# A nanobody interface with methylmalonyl-CoA mutase

The target comes from bacterial methylmalonyl-CoA mutase, a vitamin B12-dependent enzyme. The site is largely helical and mixes hydrophobic side chains with charged ones. All structures and binding effects described here are computed, and none has been measured.

Target sequence: MGKDRRKEKMKVLMARFSLDGHDRGLLSIMSSFRDAGIEVVYIYFSDPKELAKVAEEEDADVIGLTSSMGQHLYIASTLLKVLNERRINAPVIIGGVIPTRDVPELLDMGIKKVFGPGSAPRDAVDFIYGLSI

Starting nanobody: EVQLLESGGGEVQPGGSLRLSCAASGFTFSSSPLSWYRQAPGKQREWVSVIITGGITLYAESVKGRFTISRDNAKNTLYLQMSSLRAEDTAVYYCAKPERRNVFKAAYWGQGTLVTVKP

Numbering runs sequentially along each chain, without an antibody scheme. Edited residues always belong to the nanobody, and each mutant is built on and compared with the incumbent, the best design so far.

## CDR1 and CDR3

Mutant 1 is Pro33Met/Arg101Gly. Pro33, in CDR1, has no steady target contact, while Arg101, in CDR3, rests against target Leu107 and shares a main-chain hydrogen bond with target Asp108. The pair is predicted to boost binding and is carried forward.

Met33 reaches target Glu105, Asp108 and Met109, Gly101 keeps the main-chain bond, and nanobody Thr53 gains hydrogen bonds to target Glu105. Methionine plausibly fills unused space, although the edits cannot be credited separately.

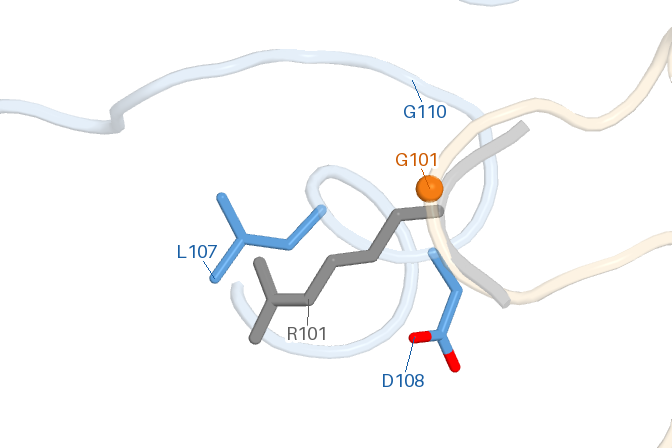
Arg101Gly is shown with the old side chain in gray, the new residue in orange, and target Leu107, Asp108 and Gly110 in blue. These views use one predicted model apiece and draw its polar contacts as dashes; some don't hold up in repeat predictions, and the text doesn't count them.

## The CDR2 flank and the CDR3 backbone

Mutant 2, Leu58Asn/Gly101Ser, changes that glycine and a CDR2 leucine lying against target Ser77 and Lys81. It underperforms badly in silico. No reliable binding pose emerges, perhaps because a polar amide replaces leucine poorly against the lysine's hydrocarbon stem.

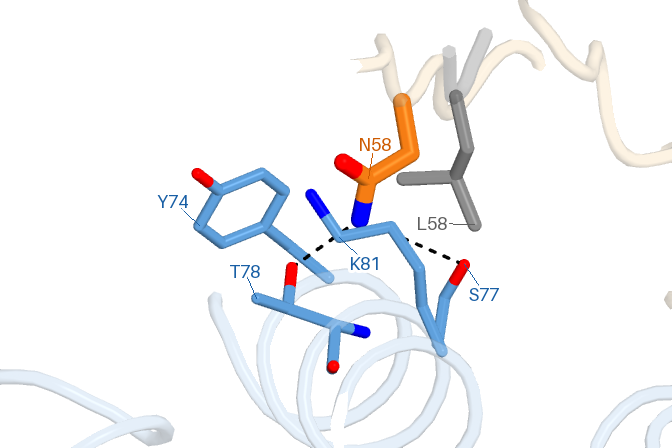
Leu58Asn beside target Tyr74, Ser77, Thr78 and Lys81.

Mutant 3 alters the same contacts with Leu58Thr/Gly101Leu. This is expected to hurt. The nanobody docks differently, with Thr58 on target Leu27, and Leu101 touching target Val41 and bonding to the backbone of target Tyr42. The move suggests a poorer fit at the original site.

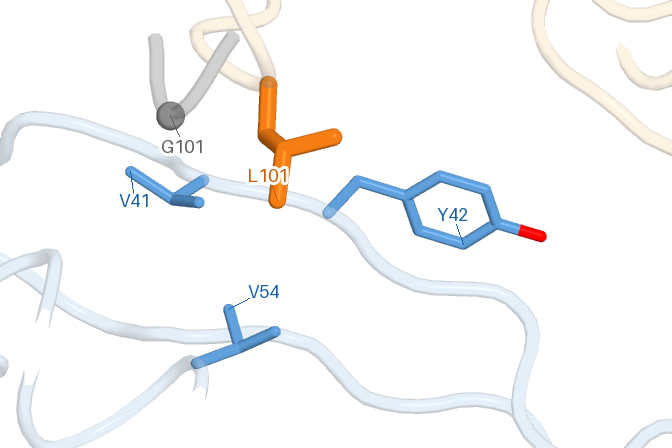
Gly101Leu, with the binders overlaid, near target Val41, Tyr42 and Val54.

In mutant 4, Leu58Phe/Gly101Arg, the leucine on target Ser77 and Lys81 becomes aromatic, and the glycine bonded to target Asp108 reverts to arginine. Binding is predicted to diminish sharply, and the placement is uncertain. Since the starting design accommodates Arg101, the bulky ring is a reasonable suspect.

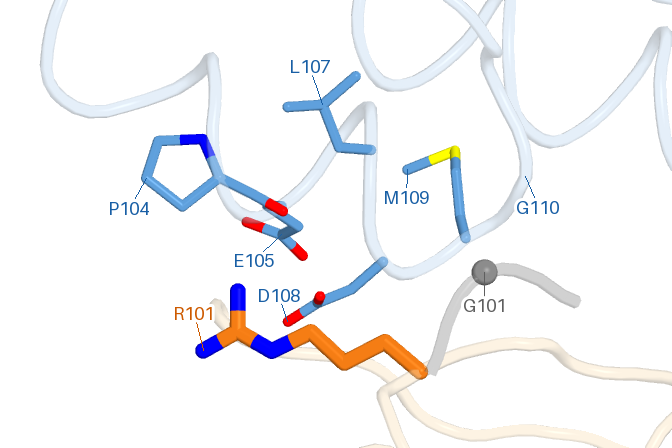
Gly101Arg amid target residues including Leu107, Asp108 and Gly110.

## CDR2 and CDR3 around the acidic patch

Mutant 5, Ile52Lys/Thr53Tyr, edits neighbors that meet target Glu105, Ile52 by packing and Thr53 by hydrogen bonding. The combination is expected to hurt greatly. No convincing complex forms, even though lysine could in principle pair with glutamate. Partly burying a charge may cost more than that attraction repays.

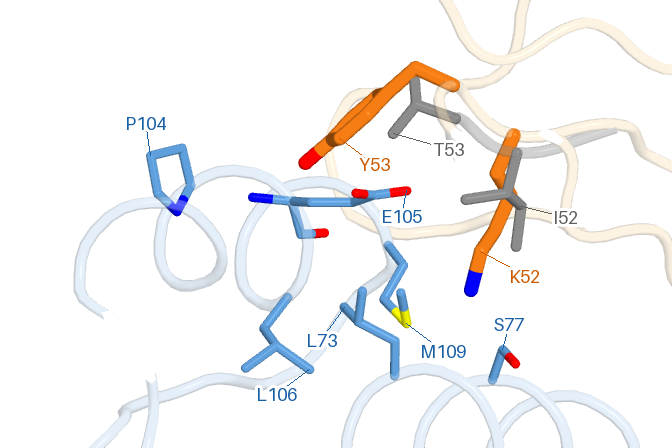
Ile52Lys/Thr53Tyr near target Leu73, Ser77, Glu105 and Met109.

Mutant 6 is Thr53Ala/Arg100Gly, replacing the threonine bonded to target Glu105 and an arginine that forms a salt bridge with target Asp108. In silico it underperforms by a wide margin and lacks a dependable pose. Stripping both polar side chains probably leaves the acidic patch short of partners.

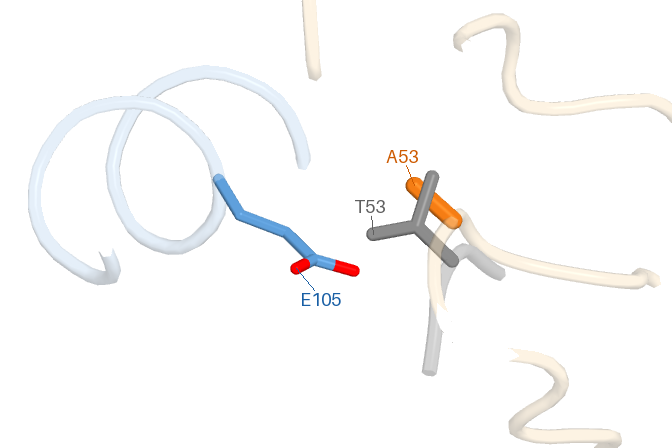
Thr53Ala beside target Glu105.

Mutant 7, Ile56Tyr/Gly101Val, changes an isoleucine touching target Leu73 and the glycine bonded to target Asp108. It is predicted to diminish binding severely. With no trustworthy pose the cause is unclear, but tyrosine may crowd an aliphatic contact, and branched valine may restrict the loop.

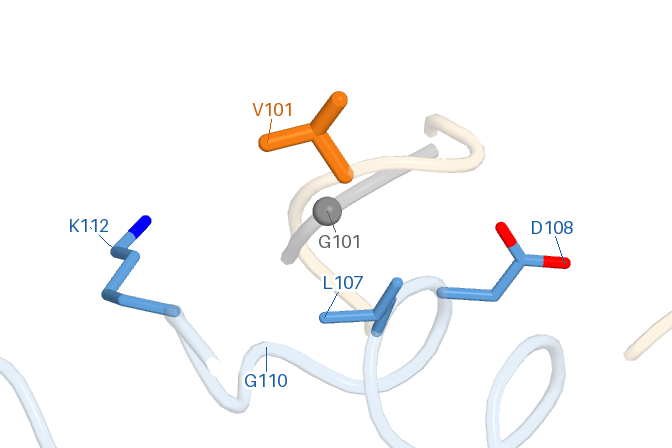
Gly101Val with target Leu107, Asp108, Gly110 and Lys112.

Ile52Thr/Gly101Leu, mutant 8, involves the packing against target Glu105 and the main-chain bond to target Asp108. These edits are expected to hurt substantially, and the model cannot place the nanobody with confidence. Lost hydrophobic surface at 52 or lost flexibility at 101 could be responsible.

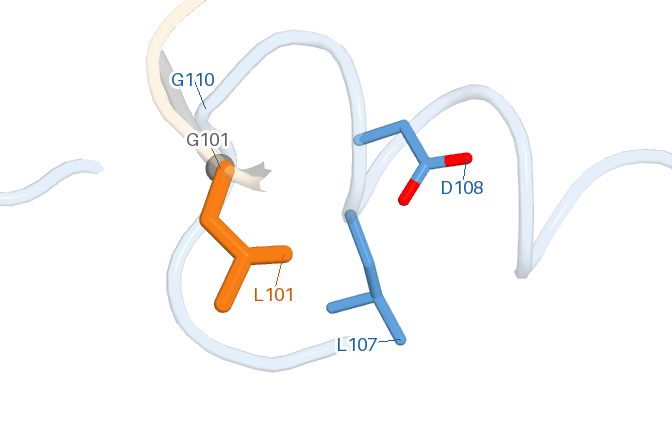
Gly101Leu next to target Leu107, Asp108 and Gly110.

## The helical face and its rim

Mutant 9 carries only Phe104Trp, at a CDR3 ring seated against target Leu80, Lys81 and Asn84. It underperforms heavily in silico, with no credible pose. The larger indole probably does not fit where the phenyl ring does.

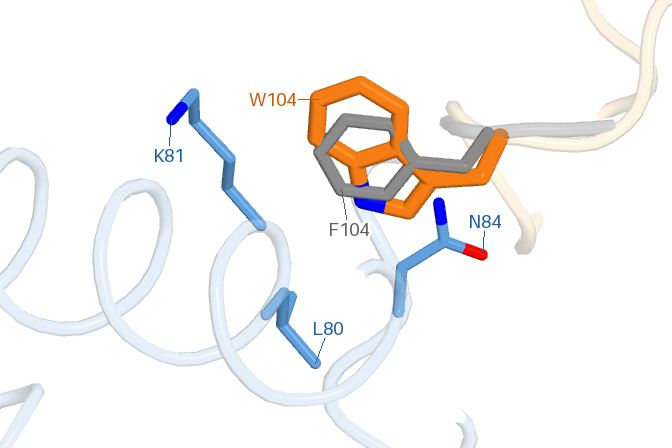
Phe104Trp with target Leu80, Lys81 and Asn84.

Mutant 10 is Thr53Tyr/Val103Met. Thr53 hydrogen-bonds to target Glu105, while Val103 touches target Met109 and pairs with its backbone. The edits are predicted to boost binding greatly, and this mutant becomes the incumbent.

Tyr53 trades the hydrogen bonds for packing against target Glu105. Met103 keeps valine's contacts and extends to target Ser77 and Leu80, suggesting that a long, flexible chain fills space between the helices. Neither edit is isolated, but the tolerance of tyrosine here points to Lys52 as the likelier problem in mutant 5.

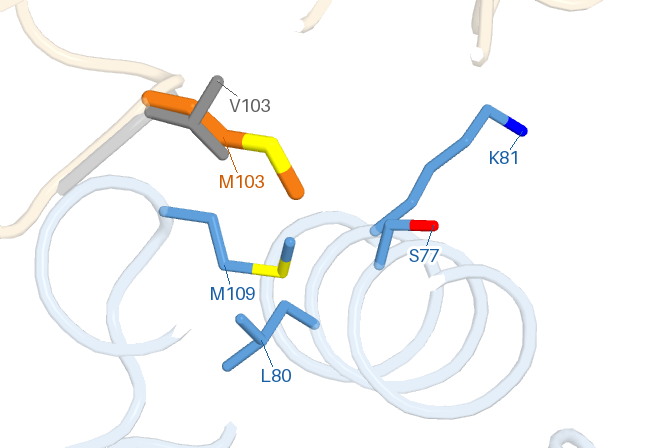
Val103Met among target Ser77, Leu80, Lys81 and Met109.

Mutant 11, Ile52Asp/Met103Phe, replaces that methionine and the isoleucine now touching target Glu105 and Met109. It is expected to hurt severely and yields no reliable pose. Aspartate may be repelled by the glutamate, and a rigid ring may not follow methionine's path.

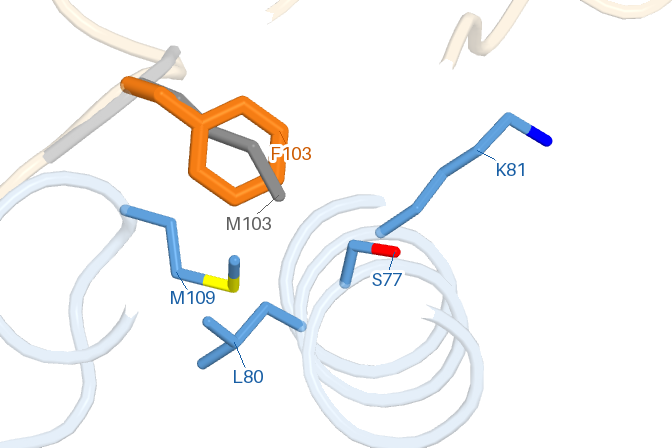
Met103Phe among target Ser77, Leu80, Lys81 and Met109.

Mutant 12, Tyr59Phe/Gly101Tyr, edits residues whose backbones bond to target Lys81 and Asp108, respectively. It underperforms in silico. Those bonds survive and Tyr101 adds contact with target Leu107, so the contacts do not explain the decline.

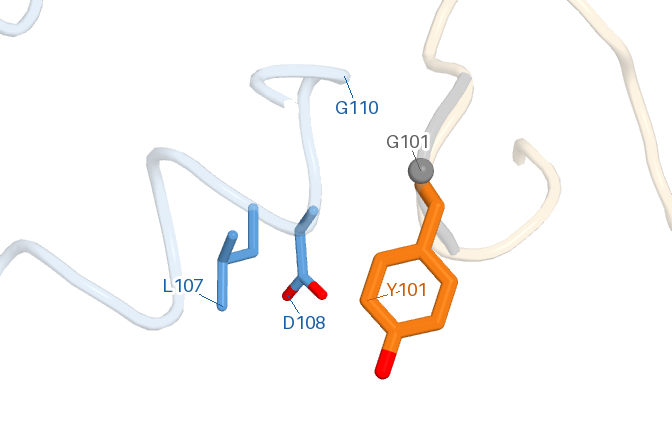
Gly101Tyr next to target Leu107, Asp108 and Gly110.

With Phe104Pro, mutant 13 returns to the ring against target Leu80, Lys81 and Asn84. Binding is predicted to diminish steeply, with no dependable placement. Proline probably sacrifices the ring's broad packing and may also distort the loop.

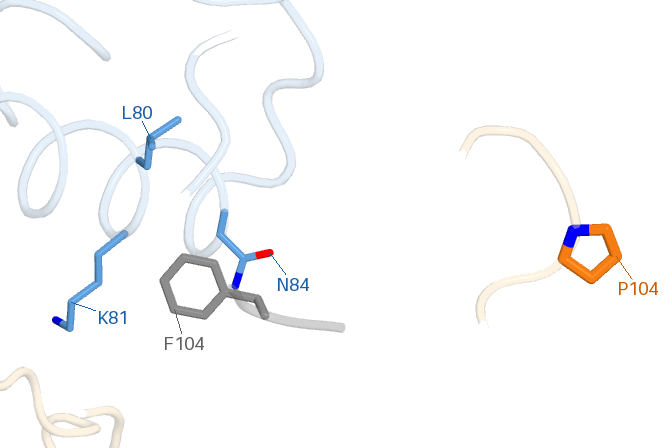
Phe104Pro with target Leu80, Lys81 and Asn84.

Mutant 14, Gly101Lys, changes only the glycine bonded to target Asp108. This edit is expected to hurt greatly, and no convincing complex results. Here the preference for glycine is isolated, and may reflect backbone freedom. Size alone is an incomplete explanation, since arginine and tyrosine keep the main-chain bond in other designs.

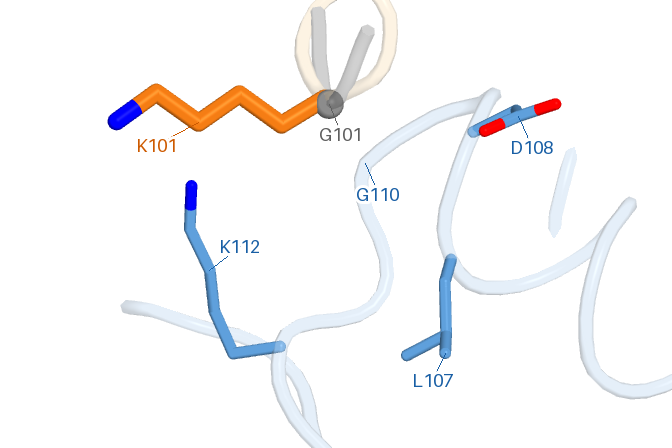
Gly101Lys with target Leu107, Asp108, Gly110 and Lys112.

## The space between the helices

Mutant 15, Met103Ile, swaps the side chain spanning target Ser77, Leu80 and Met109. In silico it underperforms the incumbent. Ile103 retains only the packing and backbone bond with target Met109, and nanobody Ile52 loses contact with target Glu105. Like valine, isoleucine seems to lack the reach.

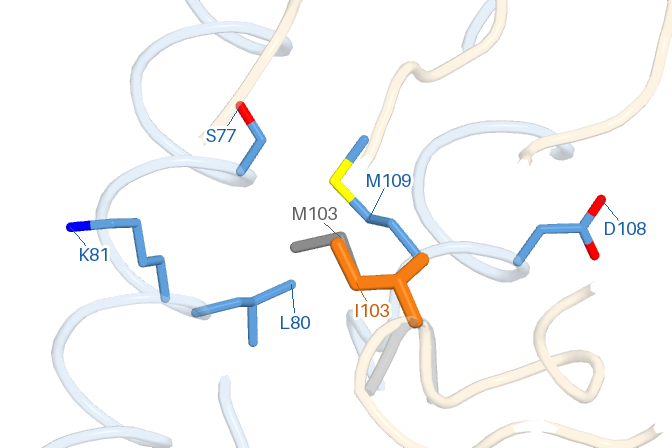
Met103Ile near target Ser77, Leu80 and Met109.

Mutant 16, Ile52Leu, moves the branch point of the side chain against target Glu105 and Met109. The edit is expected to help and is kept. Leu52 only grazes target Ser77, Glu105 and Met109, but nanobody Tyr53 gains packing and hydrogen bonding with target Asp108. The benefit may be indirect, with leucine letting its neighbor settle.

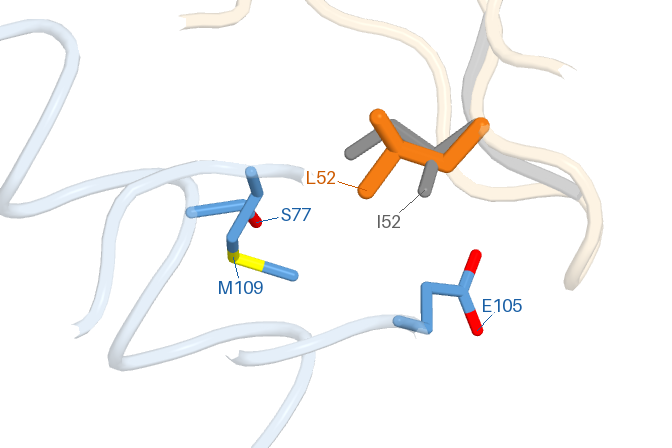
Ile52Leu beside target Ser77, Glu105 and Met109.

Mutant 17, Leu52Phe/Met103Pro, changes that lightly engaged leucine and the methionine on target Ser77, Leu80 and Met109. The pair is predicted to diminish binding.

Phe52 lies against target Ser77, Glu105 and Met109, but Pro103 touches only target Met109 and, lacking an amide hydrogen, loses the backbone bond. Nanobody Met33 also parts from target Met109, and nanobody Asn102 loses its main-chain bond to target Asp108. These losses likely outweigh the added packing.

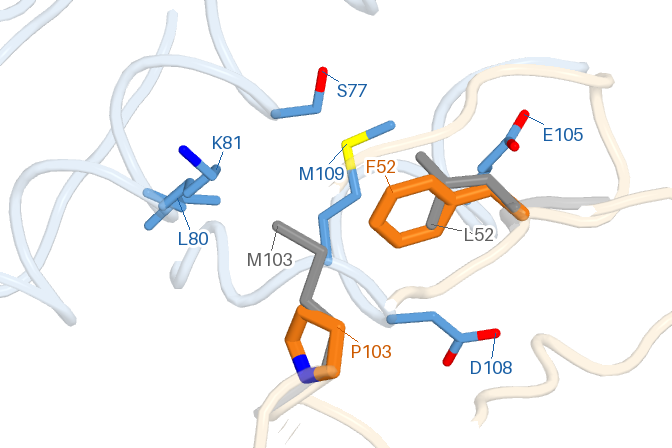
Leu52Phe/Met103Pro with target Ser77, Leu80, Glu105, Asp108 and Met109.

## The whole interface

The best design is mutant 16, which carries Pro33Met/Ile52Leu/Thr53Tyr/Arg101Gly/Val103Met. It far outperforms the starting nanobody in silico, and its interface is predicted with confidence.

Final nanobody: EVQLLESGGGEVQPGGSLRLSCAASGFTFSSSMLSWYRQAPGKQREWVSVILYGGITLYAESVKGRFTISRDNAKNTLYLQMSSLRAEDTAVYYCAKPERGNMFKAAYWGQGTLVTVKP

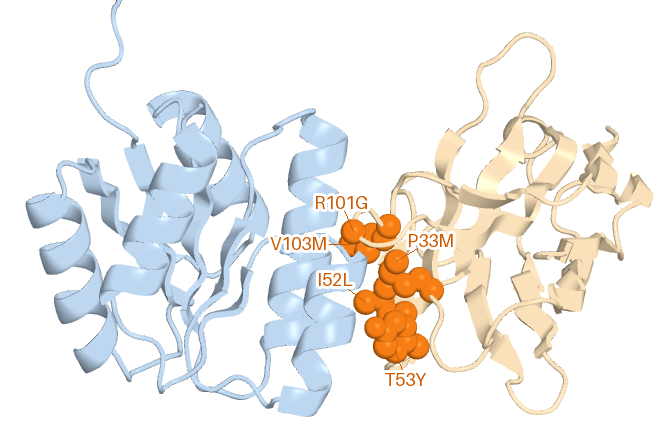
The final complex, with the target pale blue, the nanobody pale orange, and side chains that differ from the start as orange spheres.

The predictions favor a binder whose backbone at 101 to 103 pairs with target Asp108 and Met109, with glycine at 101 and a long, unbranched methionine at 103. On the helical face they favor phenylalanine at 104 against target Leu80, Lys81 and Asn84 and, on the weaker evidence of paired edits, aliphatic side chains at 56 and 58. Nanobody Trp47, Tyr59 and Glu61 also hold target Lys81, through packing, a backbone hydrogen bond and a salt bridge, respectively.

Around target Glu105 and Asp108, the favored binder offers methionine at 33, leucine at 52, tyrosine at 53 and a salt-bridging arginine at 100. The predictions argue against replacing the glycine at 101, shortening or stiffening the side chain at 103, and putting tryptophan or proline at 104. Polar residues at 52 and 58 are also disfavored, although they appear only alongside other edits.